# A nanobody against an RsmB/NOP-type methyltransferase domain

The target was a SAM-dependent MTase RsmB/NOP-type domain-containing protein from an unclassified Psychrobacter, possibly just one domain of it.

Target sequence: MRTEEDIEQTALLQADILHNLWPQLKAGGYLLYVTCSILKQENVEQMQDFITHHNDAAVIEFTEACNWGIAQTIGRQCLPIDSESGDGFYYALLQKTAE

Starting nanobody, numbered sequentially rather than by an antibody scheme: EVQLVESGGGLVQAGDSLRLSCTASGRTSGILVSAWFRQAPGKEREFVSVIFLPFGRTDYADSVRGRFSISADSAKNTVYLQMNSLKPEDTAVYYCAVIKPGGPAVVNIGVPAYHWGQGTQVTVSS

Co-folded model of the target and the binder:
Amino acid sequence: MRTEEDIEQTALLQADILHNLWPQLKAGGYLLYVTCSILKQENVEQMQDFITHHNDAAVIEFTEACNWGIAQTIGRQCLPIDSESGDGFYYALLQKTAE
Amino acid sequence: EVQLVESGGGLVQAGDSLRLSCTASGRTSGILVSAWFRQAPGKEREFVSVIFLPFGRTDYADSVRGRFSISADSAKNTVYLQMNSLKPEDTAVYYCAVIKPGGPAVVNIGVPAYHWGQGTQVTVSS
Repeated sequence: MRTEEDIEQTALLQADILHNLWPQLKAGGYLLYVTCSILKQENVEQMQDFITHHNDAAVIEFTEACNWGIAQTIGRQCLPIDSESGDGFYYALLQKTAE
Repeated sequence: EVQLVESGGGLVQAGDSLRLSCTASGRTSGILVSAWFRQAPGKEREFVSVIFLPFGRTDYADSVRGRFSISADSAKNTVYLQMNSLKPEDTAVYYCAVIKPGGPAVVNIGVPAYHWGQGTQVTVSS
């Protein structure tokens, strides 16, 4: 069972990883953010915070052919019900703005 | 486990075209990214092309941009690399690679873990 503190620590770890990876990306490069979580704190809220703090990050939207899962403000959330593993997955794609 | 089988490699002349295929089987649900890499003798494996499947986005290494094209046929679980205007420096073993999410409760951290195919040889003679 995950506590509120465990969720907060995971979200902070995710943020640290993103901040360390982003400078290594070339202009025009992509970052695919994927979690095995259904928690907004680890998923859409993480992406919203990242965009707020990185003016050079652009969200790449899913195509219309992608009708699975639940659209979020950023990214999409798959439900555990639709997965062989029983896991929920969250997906978002960012691109570093080109020069 | 997902299994990847590349095909379509061979020996061709400079200027020729070749189409590589990568067919995924086994646990193929959740594949988000399919990519091609290549490795010439004595060199490190290098990125060639990528397709972000649910996003409809493709990208290419500068050395192949305008000559190579990546595409997917989701009904066949197959990704293609169309290689046009081949040059001797394109000679390499070409590897198909995919990213699929890991097991439960795993935070996706750092460098993505690719699942790799066995590779297919492409040789371009002058």

The site was a largely hydrophobic stretch of target strands carrying Tyr30, Leu32, Val34, Phe89, Tyr91, Ala92 and Leu93, bordered by loops bearing Cys36, Ile60 and Phe62. All structures and binding changes here were computed, and none was checked by experiment. Each design mutated the incumbent, the best nanobody so far.

## CDR2 and its neighbouring loops

The first design combined Phe52 to Trp, Pro101 to Val, Ala105 to Val and Val106 to Pro. Phe52 had rested on target Tyr30 and Leu93, and Pro101 on target Val34 and Phe89; Ala105 grazed target Cys36, and Val106 had no steady partner. In a word, the prediction was worse. The nanobody could not be placed reliably, leaving no contacts to explain why.

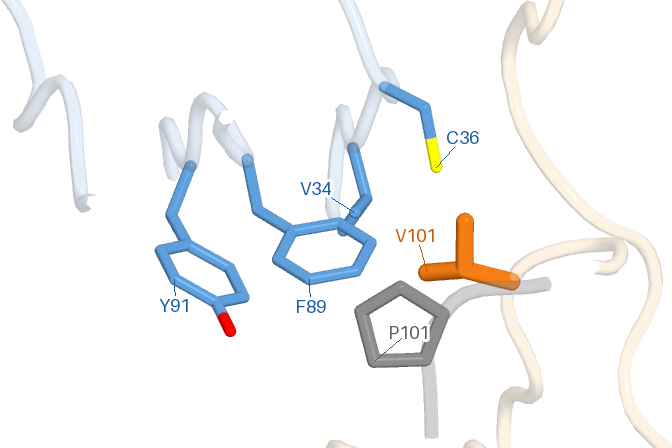
Pro101 to Val, with the old side chain gray, the new one orange, and target Val34, Cys36, Phe89 and Tyr91 blue. Here and below, any dashes link polar atoms that lie close in one sampled model; the discussion ignores those that don't recur across predictions.

Next came Asp59 to Arg and Pro104 to Thr. Asp59 had leaned on target Tyr30, while Pro104 brushed target Cys36 and Asp87. Should the binder carry both, its affinity was expected to fall. No clear binding mode emerged; the charge reversal was one possible cause.

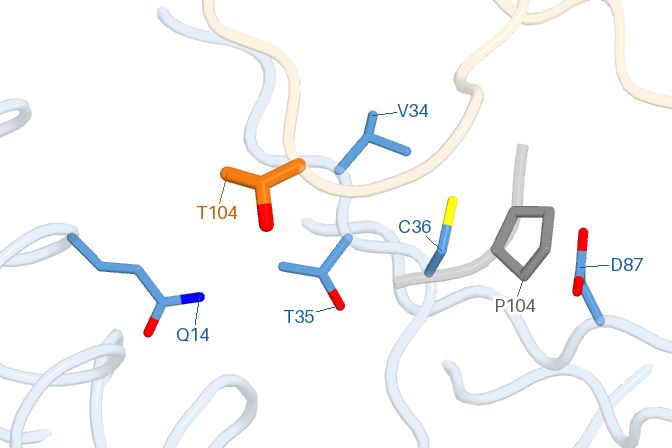
Pro104 to Thr, overlaid on the earlier pose near target Cys36 and Asp87.

Phe52 to Trp, over target Tyr30 and Leu93, was then paired with Gly110 to Ala, at a position without steady contact. With these, predicted binding weakened. The pose was uncertain, but I suspected the indole was too bulky for the phenyl ring's place.

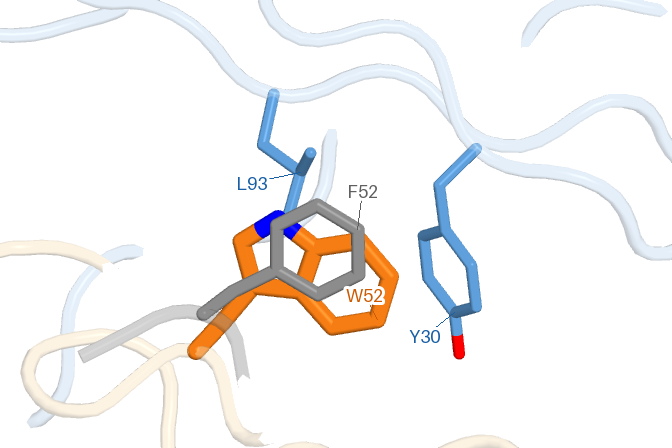
Phe52 to Trp beside target Tyr30 and Leu93.

Another design made Phe52 to Arg, Phe55 to Tyr, Thr58 to Asn and Pro101 to Ser. Phe55 had nestled among target Leu32, Ile60, Phe62, Ala92 and Leu93; Phe52 and Pro101 covered the strands, and Thr58 had no lasting contact. For predicted binding, the set was detrimental. It gave no dependable pose, perhaps because hydrophobic contacts had turned polar.

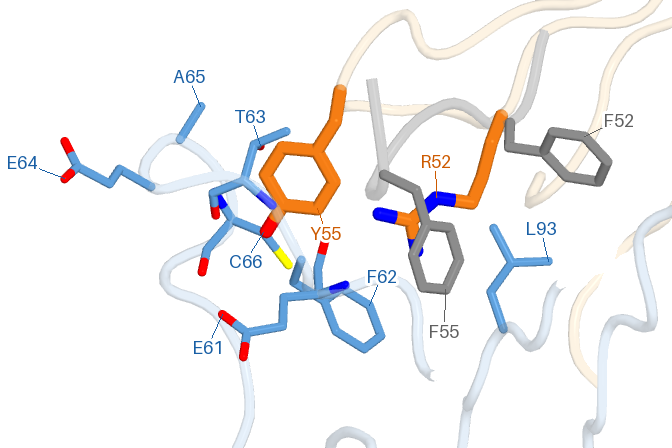
Phe55 to Tyr and Phe52 to Arg, overlaid on the earlier pose near target Phe62, Thr63 and Leu93.

Phe55 to Leu and Asp59 to Glu altered that same pocket contact and the one with target Tyr30. Against the incumbent, the variant ranked lower for predicted binding. Its placement was unresolved; leucine may have underfilled the pocket, or glutamate reached too far.

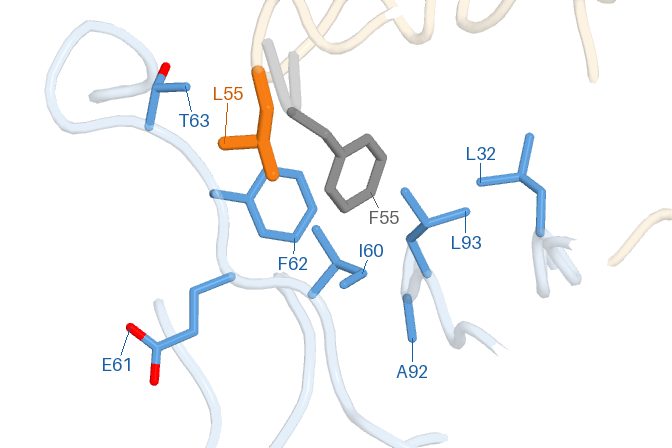
Phe55 to Leu, overlaid on the earlier pose among target Leu32, Ile60, Phe62 and Leu93.

Phe55 to Gln came with Arg57 to Trp, replacing two residues that lay against target Ile60. The computed verdict was affinity-reducing. No convincing complex formed in the model, plausibly because an amide suited the greasy pocket poorly.

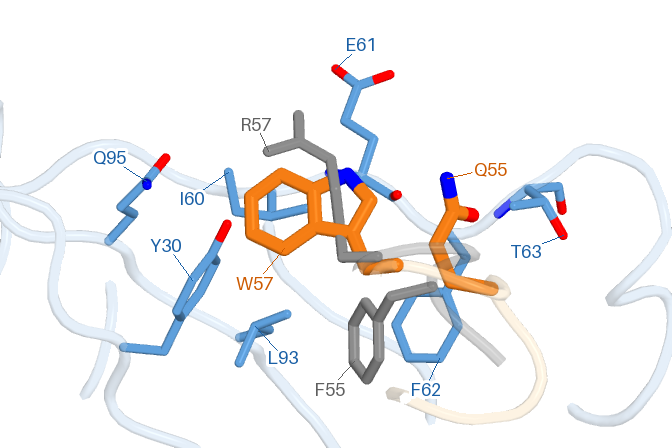
Phe55 to Gln and Arg57 to Trp, overlaid on the earlier pose near target Tyr30, Ile60 and Phe62.

Phe52 to Val joined Gly103 to His, Pro104 to Tyr and Val107 to Leu. Of the old residues, only Phe52 had packed firmly, against target Tyr30 and Leu93. My one-word summary of the prediction was worse. Without a trustworthy pose, I could not separate the lost ring from the added CDR3 bulk.

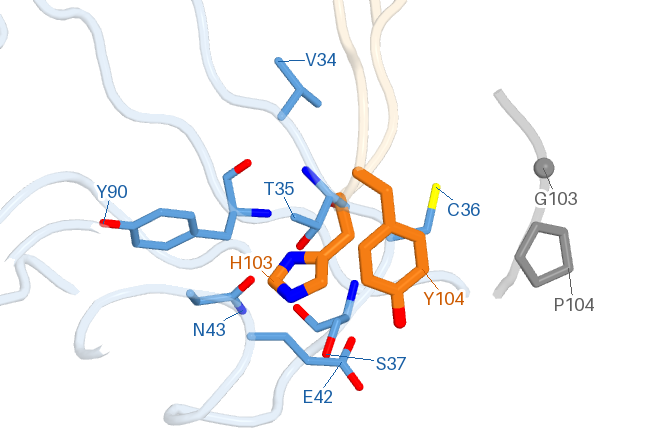
Pro104 to Tyr and Gly103 to His, overlaid on the earlier pose near target Val34, Thr35 and Cys36.

## The strand face and the Cys36 loop

Binder Leu32 to Ser and Phe52 to Asn replaced side chains covering target Leu32 and Tyr91, and target Tyr30 and Leu93, respectively. A binder carrying both was expected to lose affinity. It found no settled pose; small polar groups presumably covered this surface poorly.

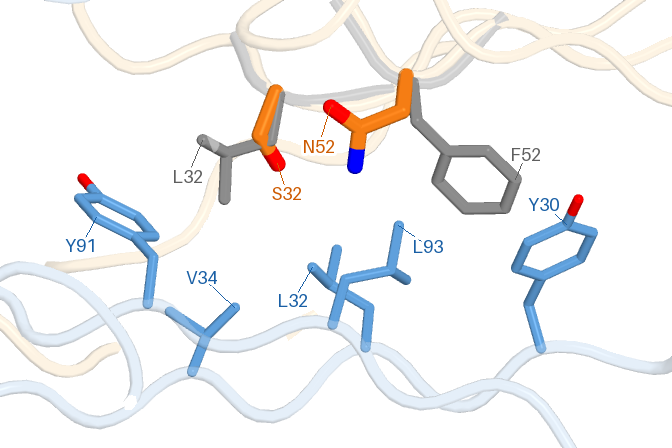
Phe52 to Asn and Leu32 to Ser, overlaid on the earlier pose near target Tyr30, Leu32, Tyr91 and Leu93.

Phe52 to Ser, Pro104 to Ile and Asn108 to Thr followed. Phe52 had its usual strand contacts, Pro104 skimmed target Cys36 and Asp87, and Asn108 held nothing steadily. With these mutations, modelled binding weakened. The geometry was again unreliable, with the missing phenyl ring a recurring suspect.

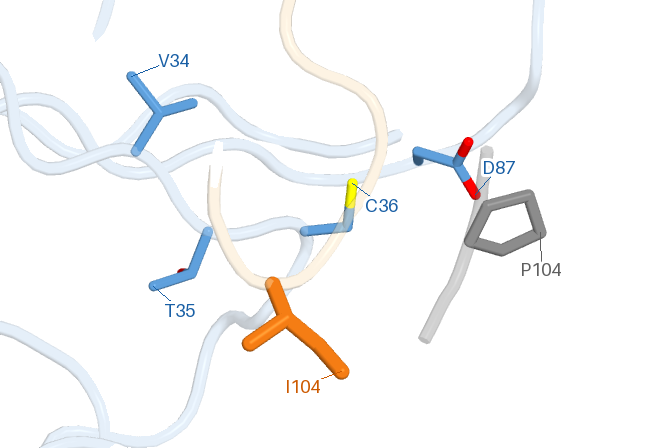
Pro104 to Ile, overlaid on the earlier pose near target Val34, Thr35, Cys36 and Asp87.

Binder Leu32 to Gly removed the side chain on target Leu32 and Tyr91, while Gly102 to Lys changed a residue grazing target Cys36. As far as predicted binding went, the pair was roughly neutral, and the starting design stayed. Neither new residue made steady contact. The leucine therefore looked dispensable, unless the lysine somehow compensated.

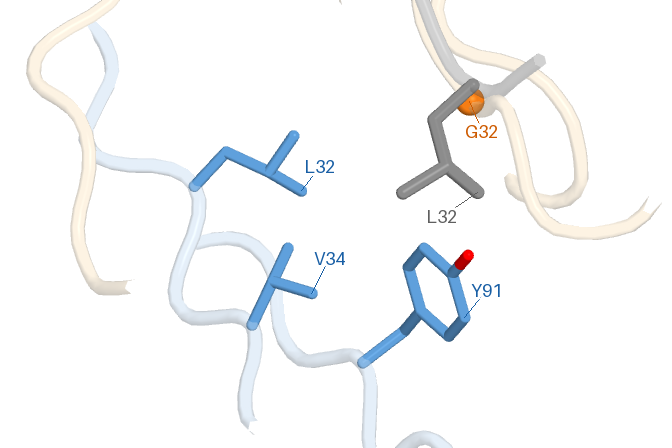
Binder Leu32 to Gly opposite target Leu32, Val34 and Tyr91.

Gly102 to Asn and Ala105 to Met changed two residues that had only brushed target Cys36. Benchmarked against the incumbent, this design ranked far higher for predicted binding and replaced it. The pose shifted: Met105 lay against target Leu32 and made a backbone-to-backbone hydrogen bond with it, while Asn102 lightly touched target Val34. CDR3 had probably begun pairing with the target strand, though neither mutation could be credited alone.

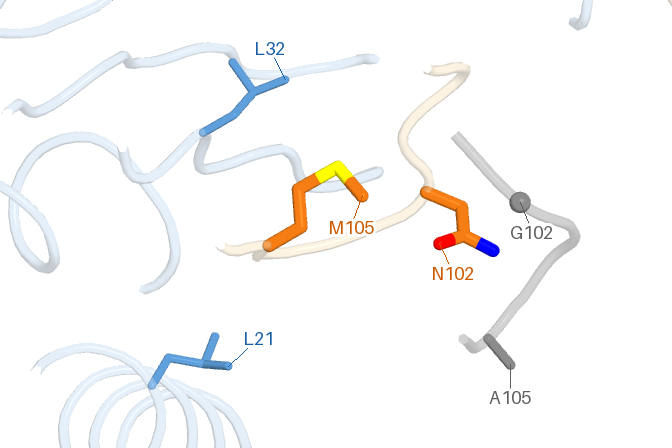
Ala105 to Met and Gly102 to Asn near target Leu21 and Leu32, with the old binder overlaid on the new pose.

## CDR3 and the Phe62 pocket

On that background came Phe55 to Trp, Gly103 to Pro and Asn108 to Asp. Phe55 occupied its pocket, Gly103 skimmed target Leu32 and Val34, and Asn108 skimmed target Gln24, Leu25 and Tyr30. The prediction read as affinity-enhancing, and all three were kept. Trp55 retained the pocket contacts and added target Tyr91. Pro103 settled on target Val34, Thr35 and Cys36, Asp108 on target Leu25, and binder Val106 reached target Ile17. A fuller pocket and a stiffer loop may both have helped.

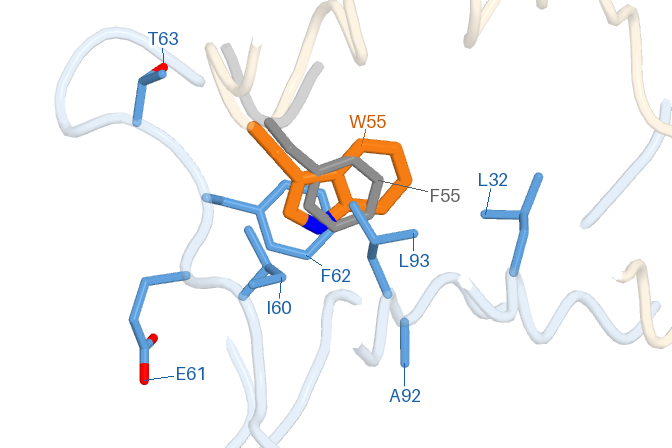
Phe55 to Trp among target Leu32, Ile60, Phe62, Ala92 and Leu93.

The next design carried binder Ser29 to Pro, Leu32 to Trp, Trp55 to Phe and Lys100 to Ser. Binder Leu32 and Trp55 had both touched target Leu32 and Tyr91; Ser29 grazed target Glu84, and Lys100 had no steady partner. In short, predicted binding was far worse. Of the new residues, only Phe55 held the target steadily, and it lacked tryptophan's contacts with target Ile60 and Tyr91. Binder Val106 also left target Ile17 and Tyr33, and binder Ile109 lost its backbone hydrogen bond to target Tyr30, suggesting a disturbance that spread along CDR3.

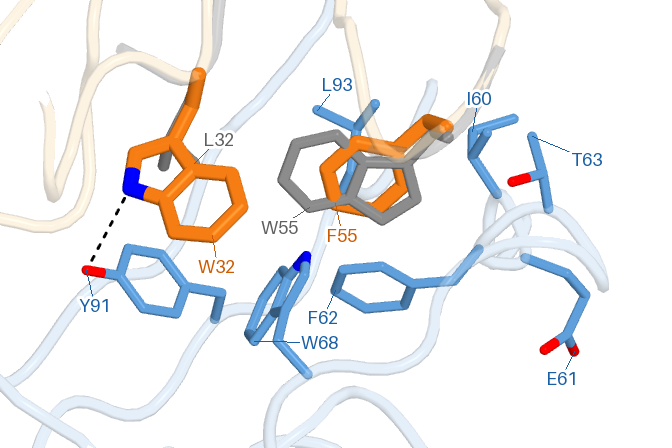
Trp55 to Phe and Leu32 to Trp near target Ile60, Phe62, Trp68 and Tyr91.

Pro101 to Gln, Asn102 to Gln, Pro104 to Ser and Val106 to Ile all fell in CDR3. Pro101 had sat on target Val34, Asn102 lacked steady contact, and Pro104 brushed target Val34 and Thr35. Val106 lay between the target's helix (Ile17, Leu18, Leu21) and strand (Leu31, Tyr33). Should the binder carry all four, its affinity was predicted to rise, so this became the incumbent.

Gln101 lay against target Phe89 and Tyr91, hydrogen-bonding to the latter, and Ile106 exchanged target Leu21 for Gln14. Gln102 and Ser104 made only glancing contacts. Binder Pro103 traded packing on target Val34 and Thr35 for a backbone hydrogen bond with Cys36, and binder Met105 regained target Leu32. The new hydrogen bonds plausibly contributed.

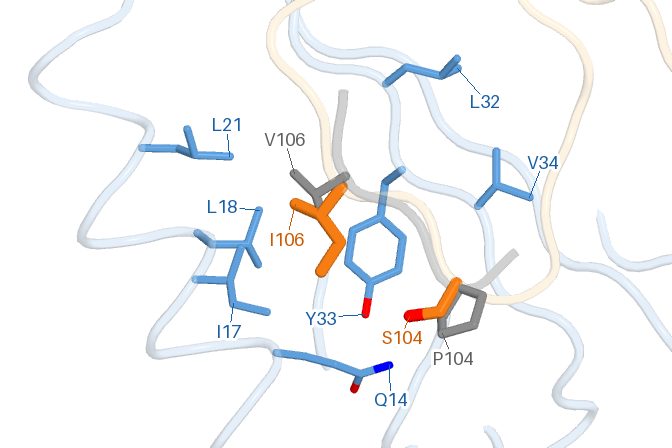
Val106 to Ile and Pro104 to Ser near target Gln14, Ile17, Leu18, Tyr33 and Val34.

Then came Phe52 to Leu, Trp55 to Ile, Asp59 to Met and Val107 to Asp. Both aromatics had touched target Leu93, Asp59 hydrogen-bonded to target Tyr30, and Val107 held target Leu32 through packing and a backbone hydrogen bond. With this set, predicted binding weakened sharply. No reliable pose remained; losing both rings and putting a charge beside a leucine were likely liabilities.

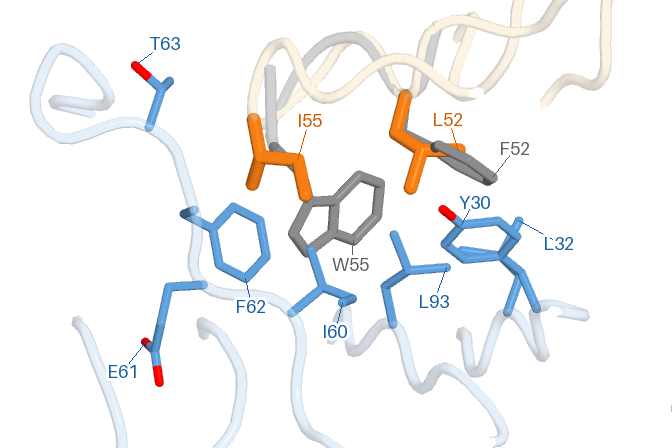
Trp55 to Ile and Phe52 to Leu, overlaid on the earlier pose near target Tyr30, Leu32, Phe62 and Leu93.

Ile99 to Val, Gln101 to Leu and Asp108 to Met replaced, respectively, a faint contact with target Leu32, the hydrogen-bond partner of target Tyr91 and packing against target Leu25. For computed binding, they were strongly detrimental. Leu101 covered target Val34, Phe89 and Tyr91, Met108 reached target Leu21 and Leu25, and Val99 held nothing steadily. The bond to Tyr91 was gone, as were binder Pro103's bond to target Cys36 and Met105's packing on target Leu32. Extra hydrophobic contact apparently did not repay those losses.

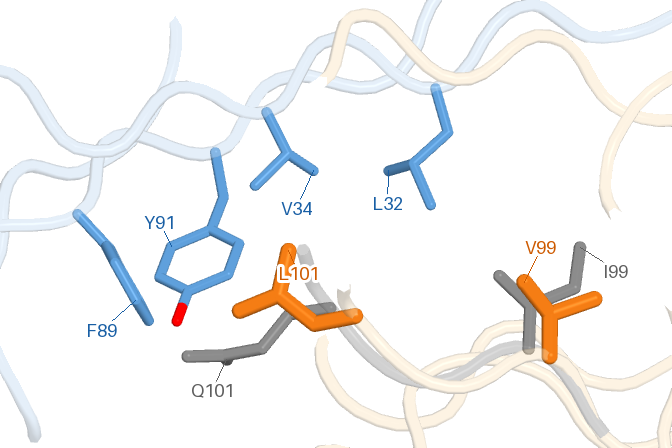
Gln101 to Leu and Ile99 to Val near target Leu32, Val34, Phe89 and Tyr91.

Phe52 to Trp, at target Tyr30 and Leu93, was combined with Pro103 to Ile, where proline had packed against and hydrogen-bonded to target Cys36. Beside the incumbent, this variant ranked far lower in predicted binding. As in every Trp52 design, the pose was uncertain, consistent with crowding, though losing proline's rigidity could also have mattered.

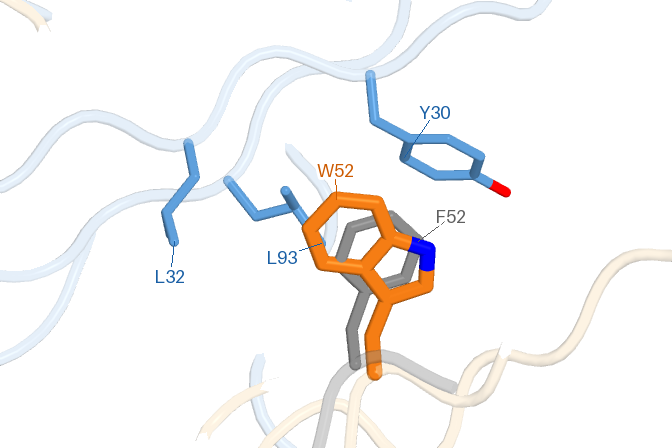
Phe52 to Trp beside target Tyr30, Leu32 and Leu93.

## The whole interface

The best design carried Phe55 to Trp, Pro101 to Gln, Gly102 to Gln, Gly103 to Pro, Pro104 to Ser, Ala105 to Met, Val106 to Ile and Asn108 to Asp. Its predicted binding was far better than the starting nanobody's, and its interface was modelled with confidence.

Final sequence: EVQLVESGGGLVQAGDSLRLSCTASGRTSGILVSAWFRQAPGKEREFVSVIFLPWGRTDYADSVRGRFSISADSAKNTVYLQMNSLKPEDTAVYYCAVIKQQPSMIVDIGVPAYHWGQGTQVTVSS

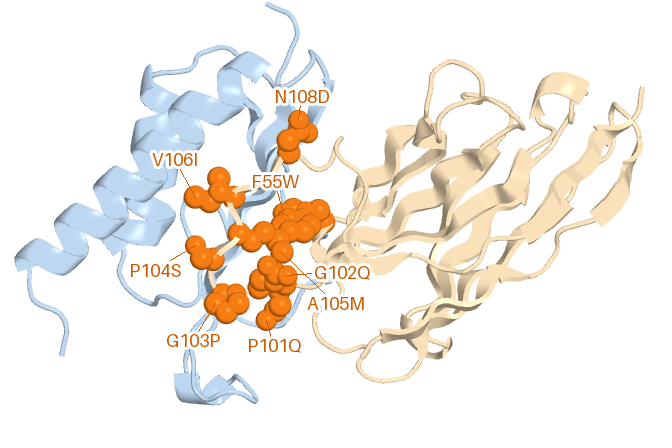
The final complex, with the target pale blue, the binder pale orange and side chains changed from the start as orange spheres.

The predictions favored an aromatic CDR2, with Phe52 on target Tyr30 and Leu93 and Trp55 in the pocket beside target Phe62. Around them, binder Arg57 and Asp59 hydrogen-bonded to target Tyr30, and Pro54 to the backbone of target Thr63. They also favored a CDR3 running along the target strand, with Pro103, Met105, Val107 and Ile109 making backbone hydrogen bonds to target Cys36, Val34, Leu32 and Tyr30, respectively. A branched hydrophobic residue at binder position 106 suited the space between helix and strand, and a hydrogen-bonding glutamine at 101 suited target Tyr91.

Because no mutation was tested alone, these preferences remained inferences. On that footing, the predictions argued against replacing binder Phe52 or Asp59, putting aliphatic or more polar residues at 55, placing a charge at 107, or trading CDR3's hydrogen bonds for hydrophobic bulk.